The starting design is an antibody Fv directed at the PH domain of mouse FYVE, RhoGEF and PH domain-containing protein 2.

Target sequence: TLLREGPVLKISFRRSDPMERYLVLFNNMLLYCVPRVLQVGAQFQVRTRIDVAGMKVRELTDAEFPHSFLVSGKQRTLELQARSRDEMVSWMQACQAAID

Starting design: VH: QVQLQESGPGLVKPSETLSLTCSVSGAHIFLFFAIWIRQPAGKGLEWIGRFHVFRRPKYNPSLRSRVTMSVDTSKNQFSLKLTSVTAADTAVYYCARAFSIDDTTSVIAYWGQGTLVTVSS VL: DIQMTQSPATLSASVGDRVSITCRASQSISDYLAWYQQKPGKAPKLLIYKASNLLSGVPSRFSGSGSGSEFTLTISSLQPDDFAIYYCQQDYDYPLTFGQGTKVEIK

Backbone model:
């Protein structure tokens, strides 16, 4: 069941560049997607699937950038940034609801 | 699909401020570094700077004292101001955006068509 | 600032020729190097990123090689559409800097 989808930023390890990403949250998994470069057709492709089982989410209040949150799972840990606090809270609530 | 278009006056008097705006369609400006690059006639490309609403701006040190970039997220536009212009600032000005290819690499893949700004009395 | 120096400045060639353009950085930039093509009156067009990766939609006759401080763009069989100015650009450190350009023109 699709619960939420939309764009977020991934913080680059190198120079902390904002990196466009797209998340698709289902009740059992989170898809972490990257945009395709100068492509016709499908706009995003799946990079990582994170099982909701064992997944954790938390706000990064000491982060260099505002509206940052962490999504940790068996497959990967993601440091993400939303466009606003409301968006961050909405993502975190959706993730927590799927976990519960 | 992503398009960028520069706008602003094509003629600016010496000592005044050059102001340009880039309108972006097809992507939210939050998602990328906004970039300005210029090219004097018959010459090479000069990176002016890059900006993001939640990052400190980076400007070319050669222009830093005279450059300000800003963004208007409600209009999905970003802007360049260059103060105290001289004839040396005559160039085609391009707006552009970065595109992240992987976790370590960004490229300047999307460019506007460019706008000529002439500094003359 | 990292200086990027291209050679040659002008390259005269015929359709079908194999041509190469060299770009040299004033310090190691690993493989953070891009190549652009620019035609008169147009914005630069990205061809190659990270030294050797061909952007989707760019003809396979274009290739890039090198790492560290010396890089090469090669066109294996020059076509009429390839007469343009080519720029390298380093993405290793700010300020981002471009080579001075190489004009490839008809002989």
């Amino acid at each position: 069941t699709l619960l939420r989808e939309g764009p977020v930023l991934k913080i680059s390890f190198r120079r902390s560049d904002p990196m466009e990403r797209y998340l698709v949250l289902f009740n059992n998994m989170l898809l972490y997607c990257v945009p395709r470069v100068l492509q016709v057709g499908a706009q995003f492709q799946v990079r990582t699937r994170i099982d909701v089982a064992g997944m954790k989410v938390r706000e990064l209040t000491d982060a260099e950038f505002p509206h940052s949150f962490l999504v940790s799972g068996k497959q990967r840990t993601l440091e993400l940034q939303a466009r606003s606090r409301d968006e961050m809270v909405s993502w975190m609530q959706a993730c927590q609801a799927a976990i519960d | 699909q992503v398009q960028l278009q520069e706008s602003g006056p094509g003629l600016v008097k010496p000592s005044e401020t050059l102001s340009l705006t880039c309108s972006v369609s097809g992507a939210h400006i939050f998602l990328f570094f906004a970039i300005w690059i210029r090219q004097p006639a018959g010459k090479g490309l000069e990176w002016i700077g890059r900006f993001h609403v939640f990052r400190r701006p980076k400007y070319n040190p050669s222009l830093r004292s005279r450059v300000t970039m800003s963004v208007d997220t409600s209009k999905n536009q970003f802007s360049l101001k260059l103060t105290s212009v001289t004839a040396a600032d005559t160039a085609v000005y391009y707006c552009a955006r970065a595109f992240s290819i992987d976790d370590t690499t960004s490229v300047i893949a999307y460019w506007g068509q460019g706008t000529l700004v002439t500094v003359s009395s | 600032d990292i200086q990027m120096t291209q050679s040659p400045a002008t390259l005269s060639a015929s359709v079908g020729d194999r041509v190469s353009i060299t770009c040299r950085a004033s310090q190691s930039i690993s493989d953070y190097l891009a190549w652009y093509q620019q035609k008169p009156g147009k914005a630069p067009k990205l061809l190659i990123y990270k030294a050797s990766n061909l952007l989707s939609g760019v003809p396979s006759r274009f290739s890039g090689s090198g790492s560290g401080s010396e890089f090469t763009l090669t066109i294996s069989s020059l076509q009429p559409d390839d007469f343009a100015i080519y720029y390298c650009q380093q993405d290793y450190d700010y300020p981002l800097t471009f080579g001075q350009g190489t004009k490839v023109e008809i002989k």

Residues are numbered sequentially along each chain, not by an antibody scheme. All structures and effects on binding described here are computed, not measured.

The heavy chain makes most of the contacts. Its Phe30 and Leu31 cover target Leu9, its Phe54 rests on target Pro66 and His67, and its Phe99 lies along target Pro35 to Val37. Heavy-chain Asp103 forms salt bridges with target Arg21 and Arg76, while the light chain gathers around target Arg14 and Arg15. This design is the current lead until another outscores it.

## Design 1: Glycine in CDR-H2

What happens when heavy-chain F54G removes an aromatic side chain? The design scores below the current lead. Phe54 lies against target Pro66, His67 and Arg83, and glycine has nothing to replace that ring. Lost packing is a likely cause, although the variant cannot be placed reliably on the target.

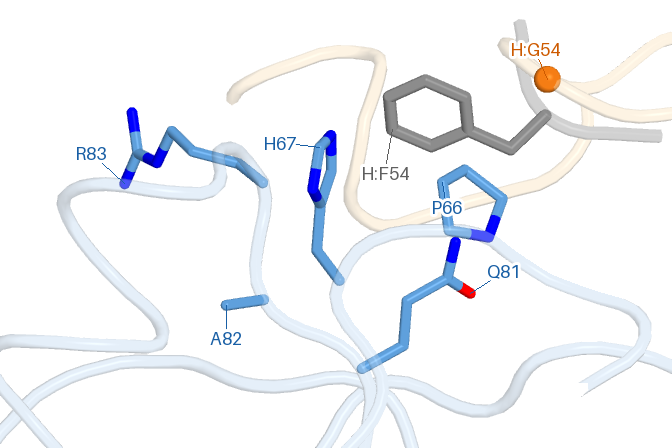
Heavy-chain F54G near target Pro66, His67 and Arg83, with the old side chain gray, the new residue orange and the target's residues blue. Throughout, dashed lines are the polar contacts of just the one model drawn; the text goes by what most predictions agree on, which may be fewer bonds.

## Design 2: Three aromatic positions

How do heavy-chain F30W and F54G fare with light-chain Y94L? Predicted binding is reduced. Trp30 adds target Val8 to its neighbors, but Gly54 makes no lasting contact, and Leu94 only grazes target Arg15, against which the tyrosine packs. Heavy-chain Arg50 gains a salt bridge to target Asp17 but also nears the like-charged Arg15. Since F54G is unfavorable alone, this result says little about the other two mutations.

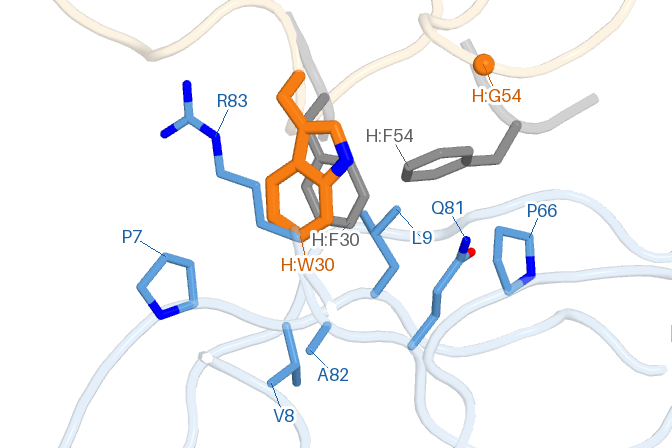
Heavy-chain F30W and F54G with target Val8, Leu9, Pro66 and Arg83.

## Design 3: CDR-H1, H3 and L2

What about heavy-chain L31I and S100N with light-chain L55F? The combination is far inferior by the score. In the current lead, Leu31 touches target Pro7, Leu9 and Glu20, Ser100 hydrogen-bonds to target Arg21, and light-chain Leu55 meets target Val37 and Leu38. The reshaped side chains may fit poorly, but the modelled complex is too uncertain to tell, and no single mutation can be blamed.

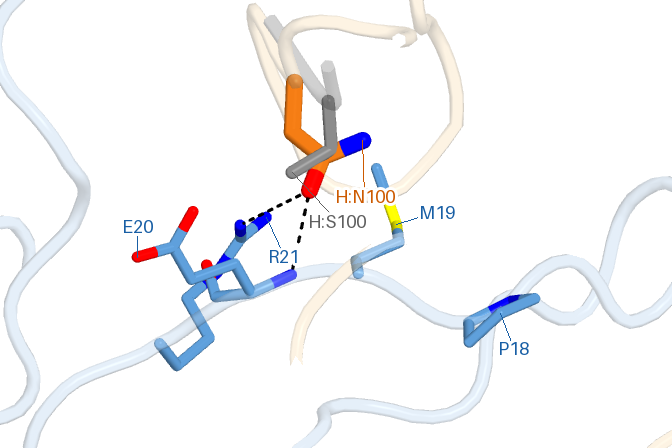
Heavy-chain S100N beside target Met19, Glu20 and Arg21.

## Design 4: CDR-H1, H3 and L1

Where do heavy-chain F30L and A109R, plus light-chain Y32F, leave the design? It scores far below the current lead, with no dependable binding arrangement. The mutations remove a ring from target Leu9, Ala82 and Arg83, introduce a long, charged side chain where alanine skims target Leu38, and take the hydroxyl from a tyrosine against target Arg14. Any of these could contribute.

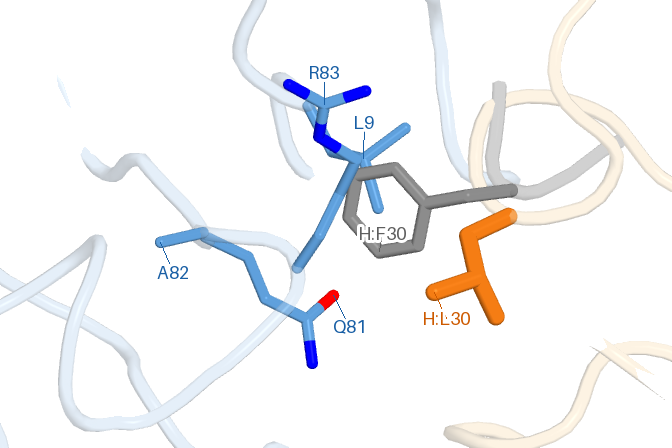
Heavy-chain F30L beside target Leu9, Ala82 and Arg83.

## Design 5: Glycine in CDR-H3

Does heavy-chain D102G make a difference? Predicted binding is essentially unchanged, and the mutation is not kept. Asp102 only brushes target Met19 and Arg21, while glycine makes a backbone hydrogen bond to that arginine. This acid seems to contribute little, despite the positive charge nearby.

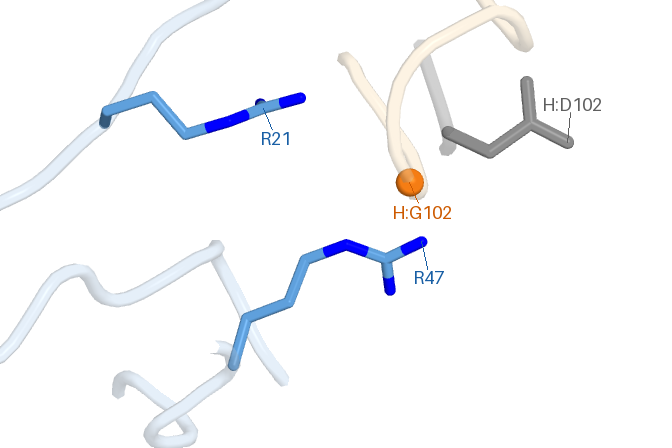
Heavy-chain D102G with target Arg21 and Arg47.

## Design 6: The base of CDR-H3

What does heavy-chain A98T do? It is predicted to be helpful, and this design becomes the current lead. Neither residue holds a contact with the target. Elsewhere, heavy-chain Asp103 gains a backbone hydrogen bond to target Arg21, while some packing on target Pro18 and Leu38 is lost. The branched threonine may adjust the loop's shape, but direct contacts do not explain the gain.

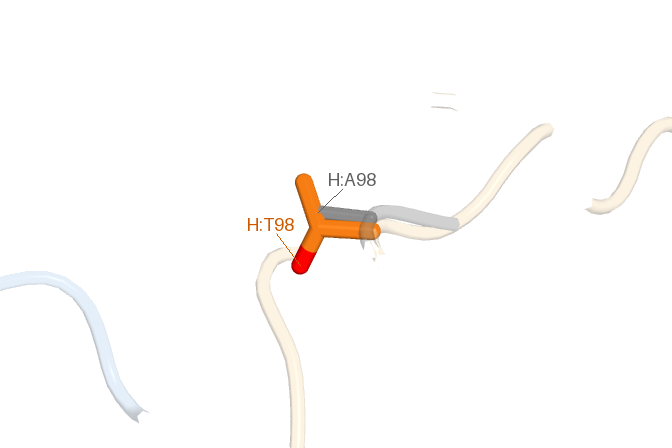
Heavy-chain A98T, with no target residue close enough to be drawn.

## Design 7: Charge reversal in CDR-H2

What follows when heavy-chain R55E swaps a base for an acid? Predicted binding is greatly reduced. Arg55 hydrogen-bonds to the backbone of target Ser16 and leans on target Phe65. Glutamate is shorter and its side chain cannot donate that bond, which may explain the loss, though the variant's position on the target is uncertain.

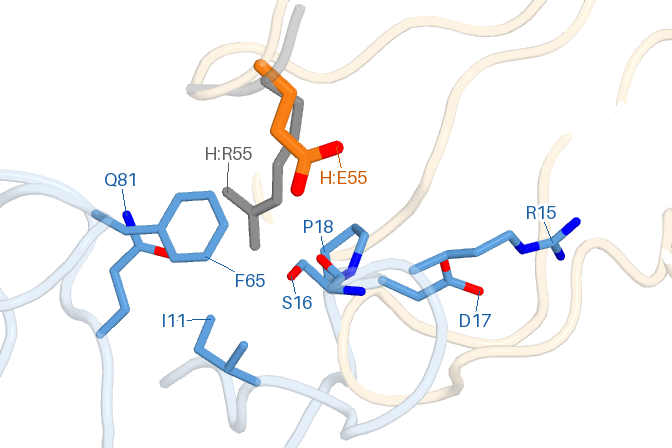
Heavy-chain R55E, laid onto the earlier design's pose, with target Ser16, Asp17 and Phe65.

## Design 8: Tyrosine in CDR-H3

How does heavy-chain S106Y compare? It scores far below the current lead. Serine sits lightly beside target Asp17, Pro18 and Met19. Tyrosine packs against Asp17 and Met19, but heavy-chain Asp103 loses its backbone hydrogen bond to target Arg21. The bulky ring may make its contacts at the cost of displacing the loop.

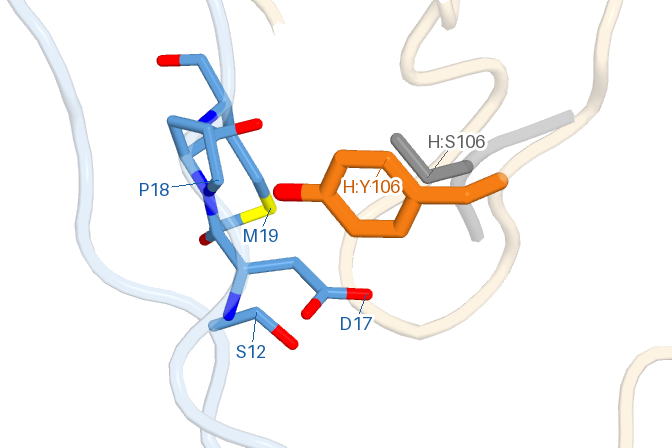
Heavy-chain S106Y beside target Asp17, Pro18 and Met19.

## Design 9: Proline in CDR-H3

What is the effect of heavy-chain S100P? Predicted binding is improved, and the mutation joins A98T in the current lead. Proline gives up serine's hydrogen bond to target Arg21, but extends the packing from target Met19 to Glu20 and Pro35. Heavy-chain Tyr110 also gains a hydrogen bond to the backbone of target Leu38. Broader packing and a stiffer loop plausibly outweigh the lost bond.

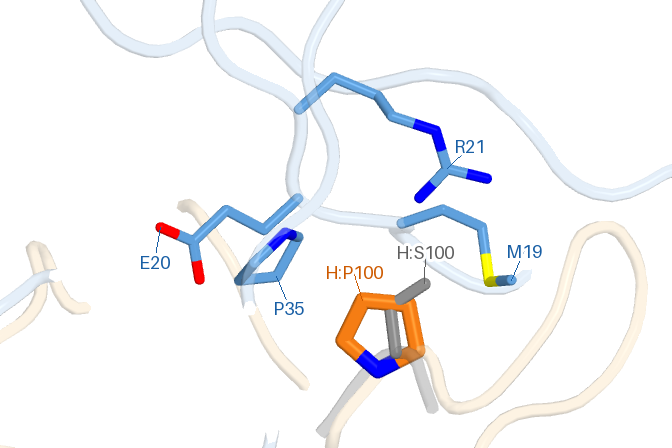
Heavy-chain S100P with target Met19, Glu20, Arg21 and Pro35.

## Design 10: Asparagine in CDR-H2

How does heavy-chain H52N fare? The design is inferior by the score. Both side chains contact target Pro18, though histidine's ring may suit the proline better than a small amide does. Nearby, heavy-chain Arg55 loses a hydrogen bond to target Gln81, while heavy-chain Phe54 picks up target Leu9 and Gln81, so the cause is not clear-cut.

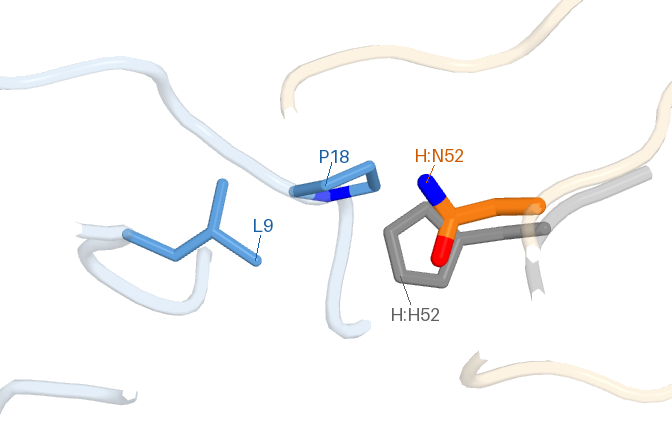
Heavy-chain H52N with target Leu9 and Pro18.

## Design 11: Tryptophan in CDR-H2

What comes of enlarging a ring with heavy-chain F54W? The mutation is predicted to be harmful. Tryptophan keeps phenylalanine's contacts with target Pro66 and His67 and adds Gln81 and Arg83, yet heavy-chain Tyr110 loses its hydrogen bond to target Leu38. Accommodating the larger ring may shift how the antibody sits.

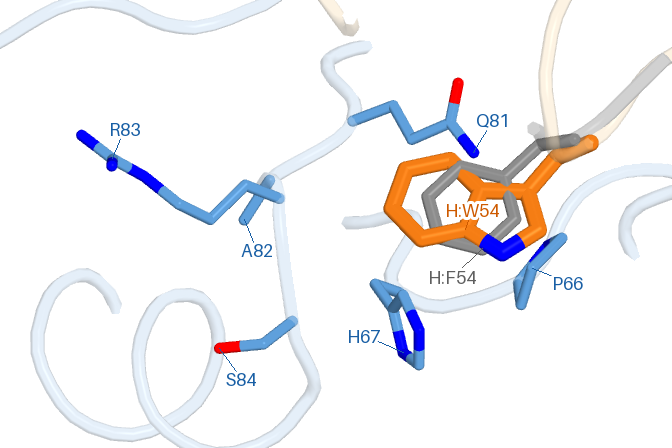
Heavy-chain F54W among target Pro66, His67, Gln81 and Arg83.

## Design 12: Tryptophan in CDR-H1

How does heavy-chain F30W do as a single mutation? It scores above the current lead and is carried forward. Tryptophan retains target Leu9, Ala82 and Arg83 and also reaches Pro7 and Val8, a nonpolar stretch of strand that appears to suit a wider ring. In Design 2, the accompanying mutations may have masked this benefit.

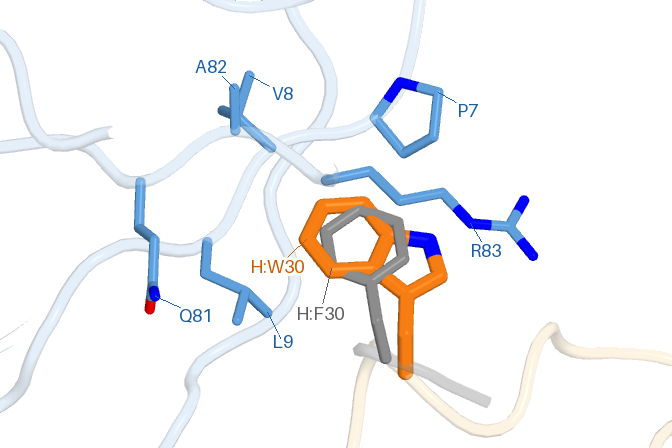
Heavy-chain F30W with target Pro7, Val8, Leu9 and Arg83.

## Design 13: Two acids and a methionine

What do heavy-chain H28E and T104D do alongside light-chain Y92M? The design is superior by the score, and all three enter the current lead.

Glu28 forms a salt bridge with target Arg83, which histidine hardly reaches. Where Thr104 only skims the target, Asp104 pairs with target Lys10, packs against Ser12 and Phe13, and hydrogen-bonds to the backbone of Phe13 and Arg14. Met92 preserves the backbone hydrogen bond to target Arg14. Both acids complement basic residues, but this design cannot apportion the credit.

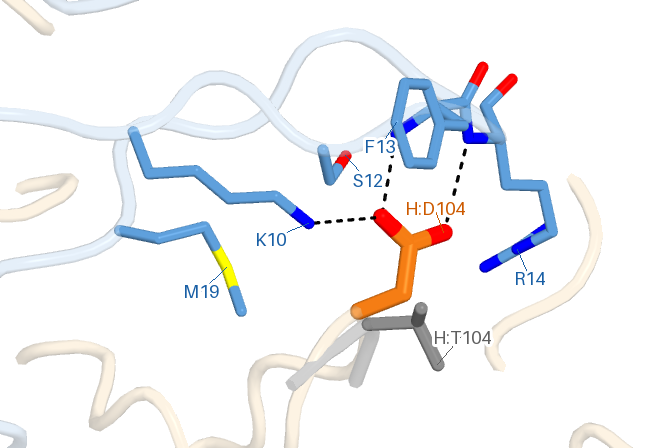
Heavy-chain T104D with target Lys10, Ser12, Phe13 and Arg14.

## Design 14: Serine in CDR-H1

Does heavy-chain E28S change the picture? It is predicted to be harmless, scoring about level with the current lead, which keeps Glu28. Serine loses the salt bridge to target Arg83 and makes no lasting contact in its place. That bridge therefore seems dispensable, suggesting that the previous gain owes more to T104D, Y92M or both.

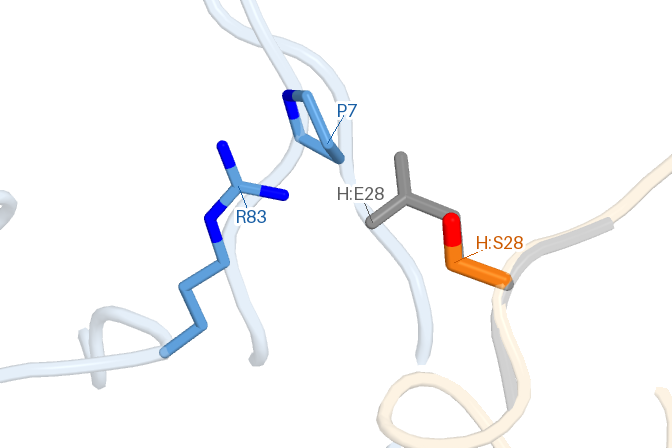
Heavy-chain E28S near target Pro7 and Arg83.

## Design 15: Glycine in CDR-L3

What happens with light-chain L96G? Predicted binding is about the same, and the current lead stands. Leucine makes only glancing contact with target Arg15 and glycine has none that persists, so there is apparently little to lose here.

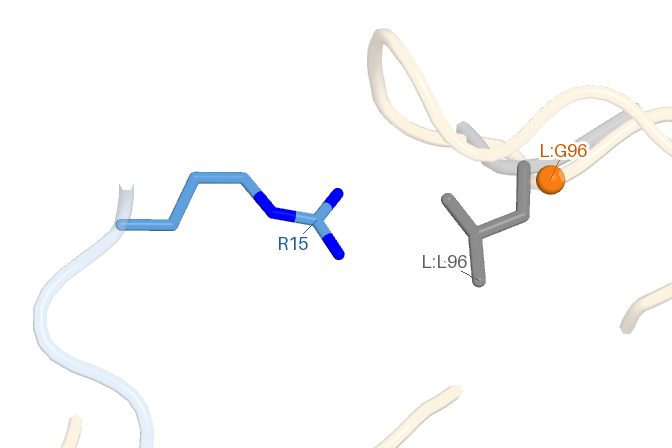
Light-chain L96G near target Arg15.

## Design 16: CDR-H2, H3 and L3

How do heavy-chain F54P and F99L combine with light-chain D91N? Predicted binding is sharply reduced. Pro54 keeps target Pro66 but loses His67 and Gln81, and Leu99 gives up phenylalanine's packing along target Pro35 to Val37. Neutral Asn91 still hydrogen-bonds to target Arg15 but lacks aspartate's salt bridges to Arg14 and Arg15. Three patches lose contacts at once, and their shares of the effect cannot be separated.

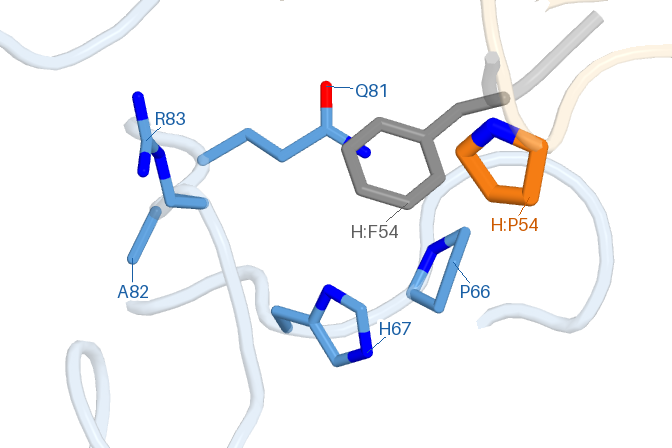
Heavy-chain F54P beside target Pro66, His67 and Gln81.

## The final design

Design 13 is the best overall and scores far above the start. It carries heavy-chain H28E, F30W, A98T, S100P and T104D, with light-chain Y92M, and its interface is predicted with confidence.

Final sequence: VH: QVQLQESGPGLVKPSETLSLTCSVSGAEIWLFFAIWIRQPAGKGLEWIGRFHVFRRPKYNPSLRSRVTMSVDTSKNQFSLKLTSVTAADTAVYYCARTFPIDDDTSVIAYWGQGTLVTVSS VL: DIQMTQSPATLSASVGDRVSITCRASQSISDYLAWYQQKPGKAPKLLIYKASNLLSGVPSRFSGSGSGSEFTLTISSLQPDDFAIYYCQQDMDYPLTFGQGTKVEIK

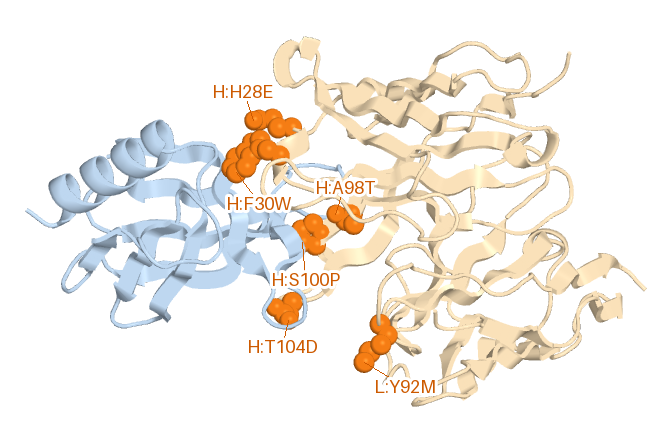
The whole final complex, with the target pale blue, the binder pale orange and side chains that differ from the start as orange spheres.

## What this target wants

The predictions favor aromatic rings sized to their sites. On the heavy chain, that means tryptophan at 30, over target Pro7 to Leu9, and phenylalanine at 54, where both glycine and tryptophan score lower. His52 and Arg55 are preferred to the replacements tried, and Thr98 and Pro100 each help, possibly by shaping CDR-H3.

They also favor acids that engage the target's basic residues through both salt bridges and hydrogen bonds. Heavy-chain Asp103 meets target Arg21, Arg47 and Arg76, heavy-chain Asp104 meets target Lys10, and light-chain Asp91 meets target Arg14 and Arg15. Support for these, and for the nonpolar heavy-chain Leu31 and Phe99, comes from modelled contacts or combined mutations rather than single changes.

Heavy-chain positions 28 and 102 and light-chain position 96 tolerate smaller residues. On the heavy chain, the predictions argue against glutamate at 55, a bulky ring at 106, and removing or enlarging the ring at 54, even when the change adds contacts.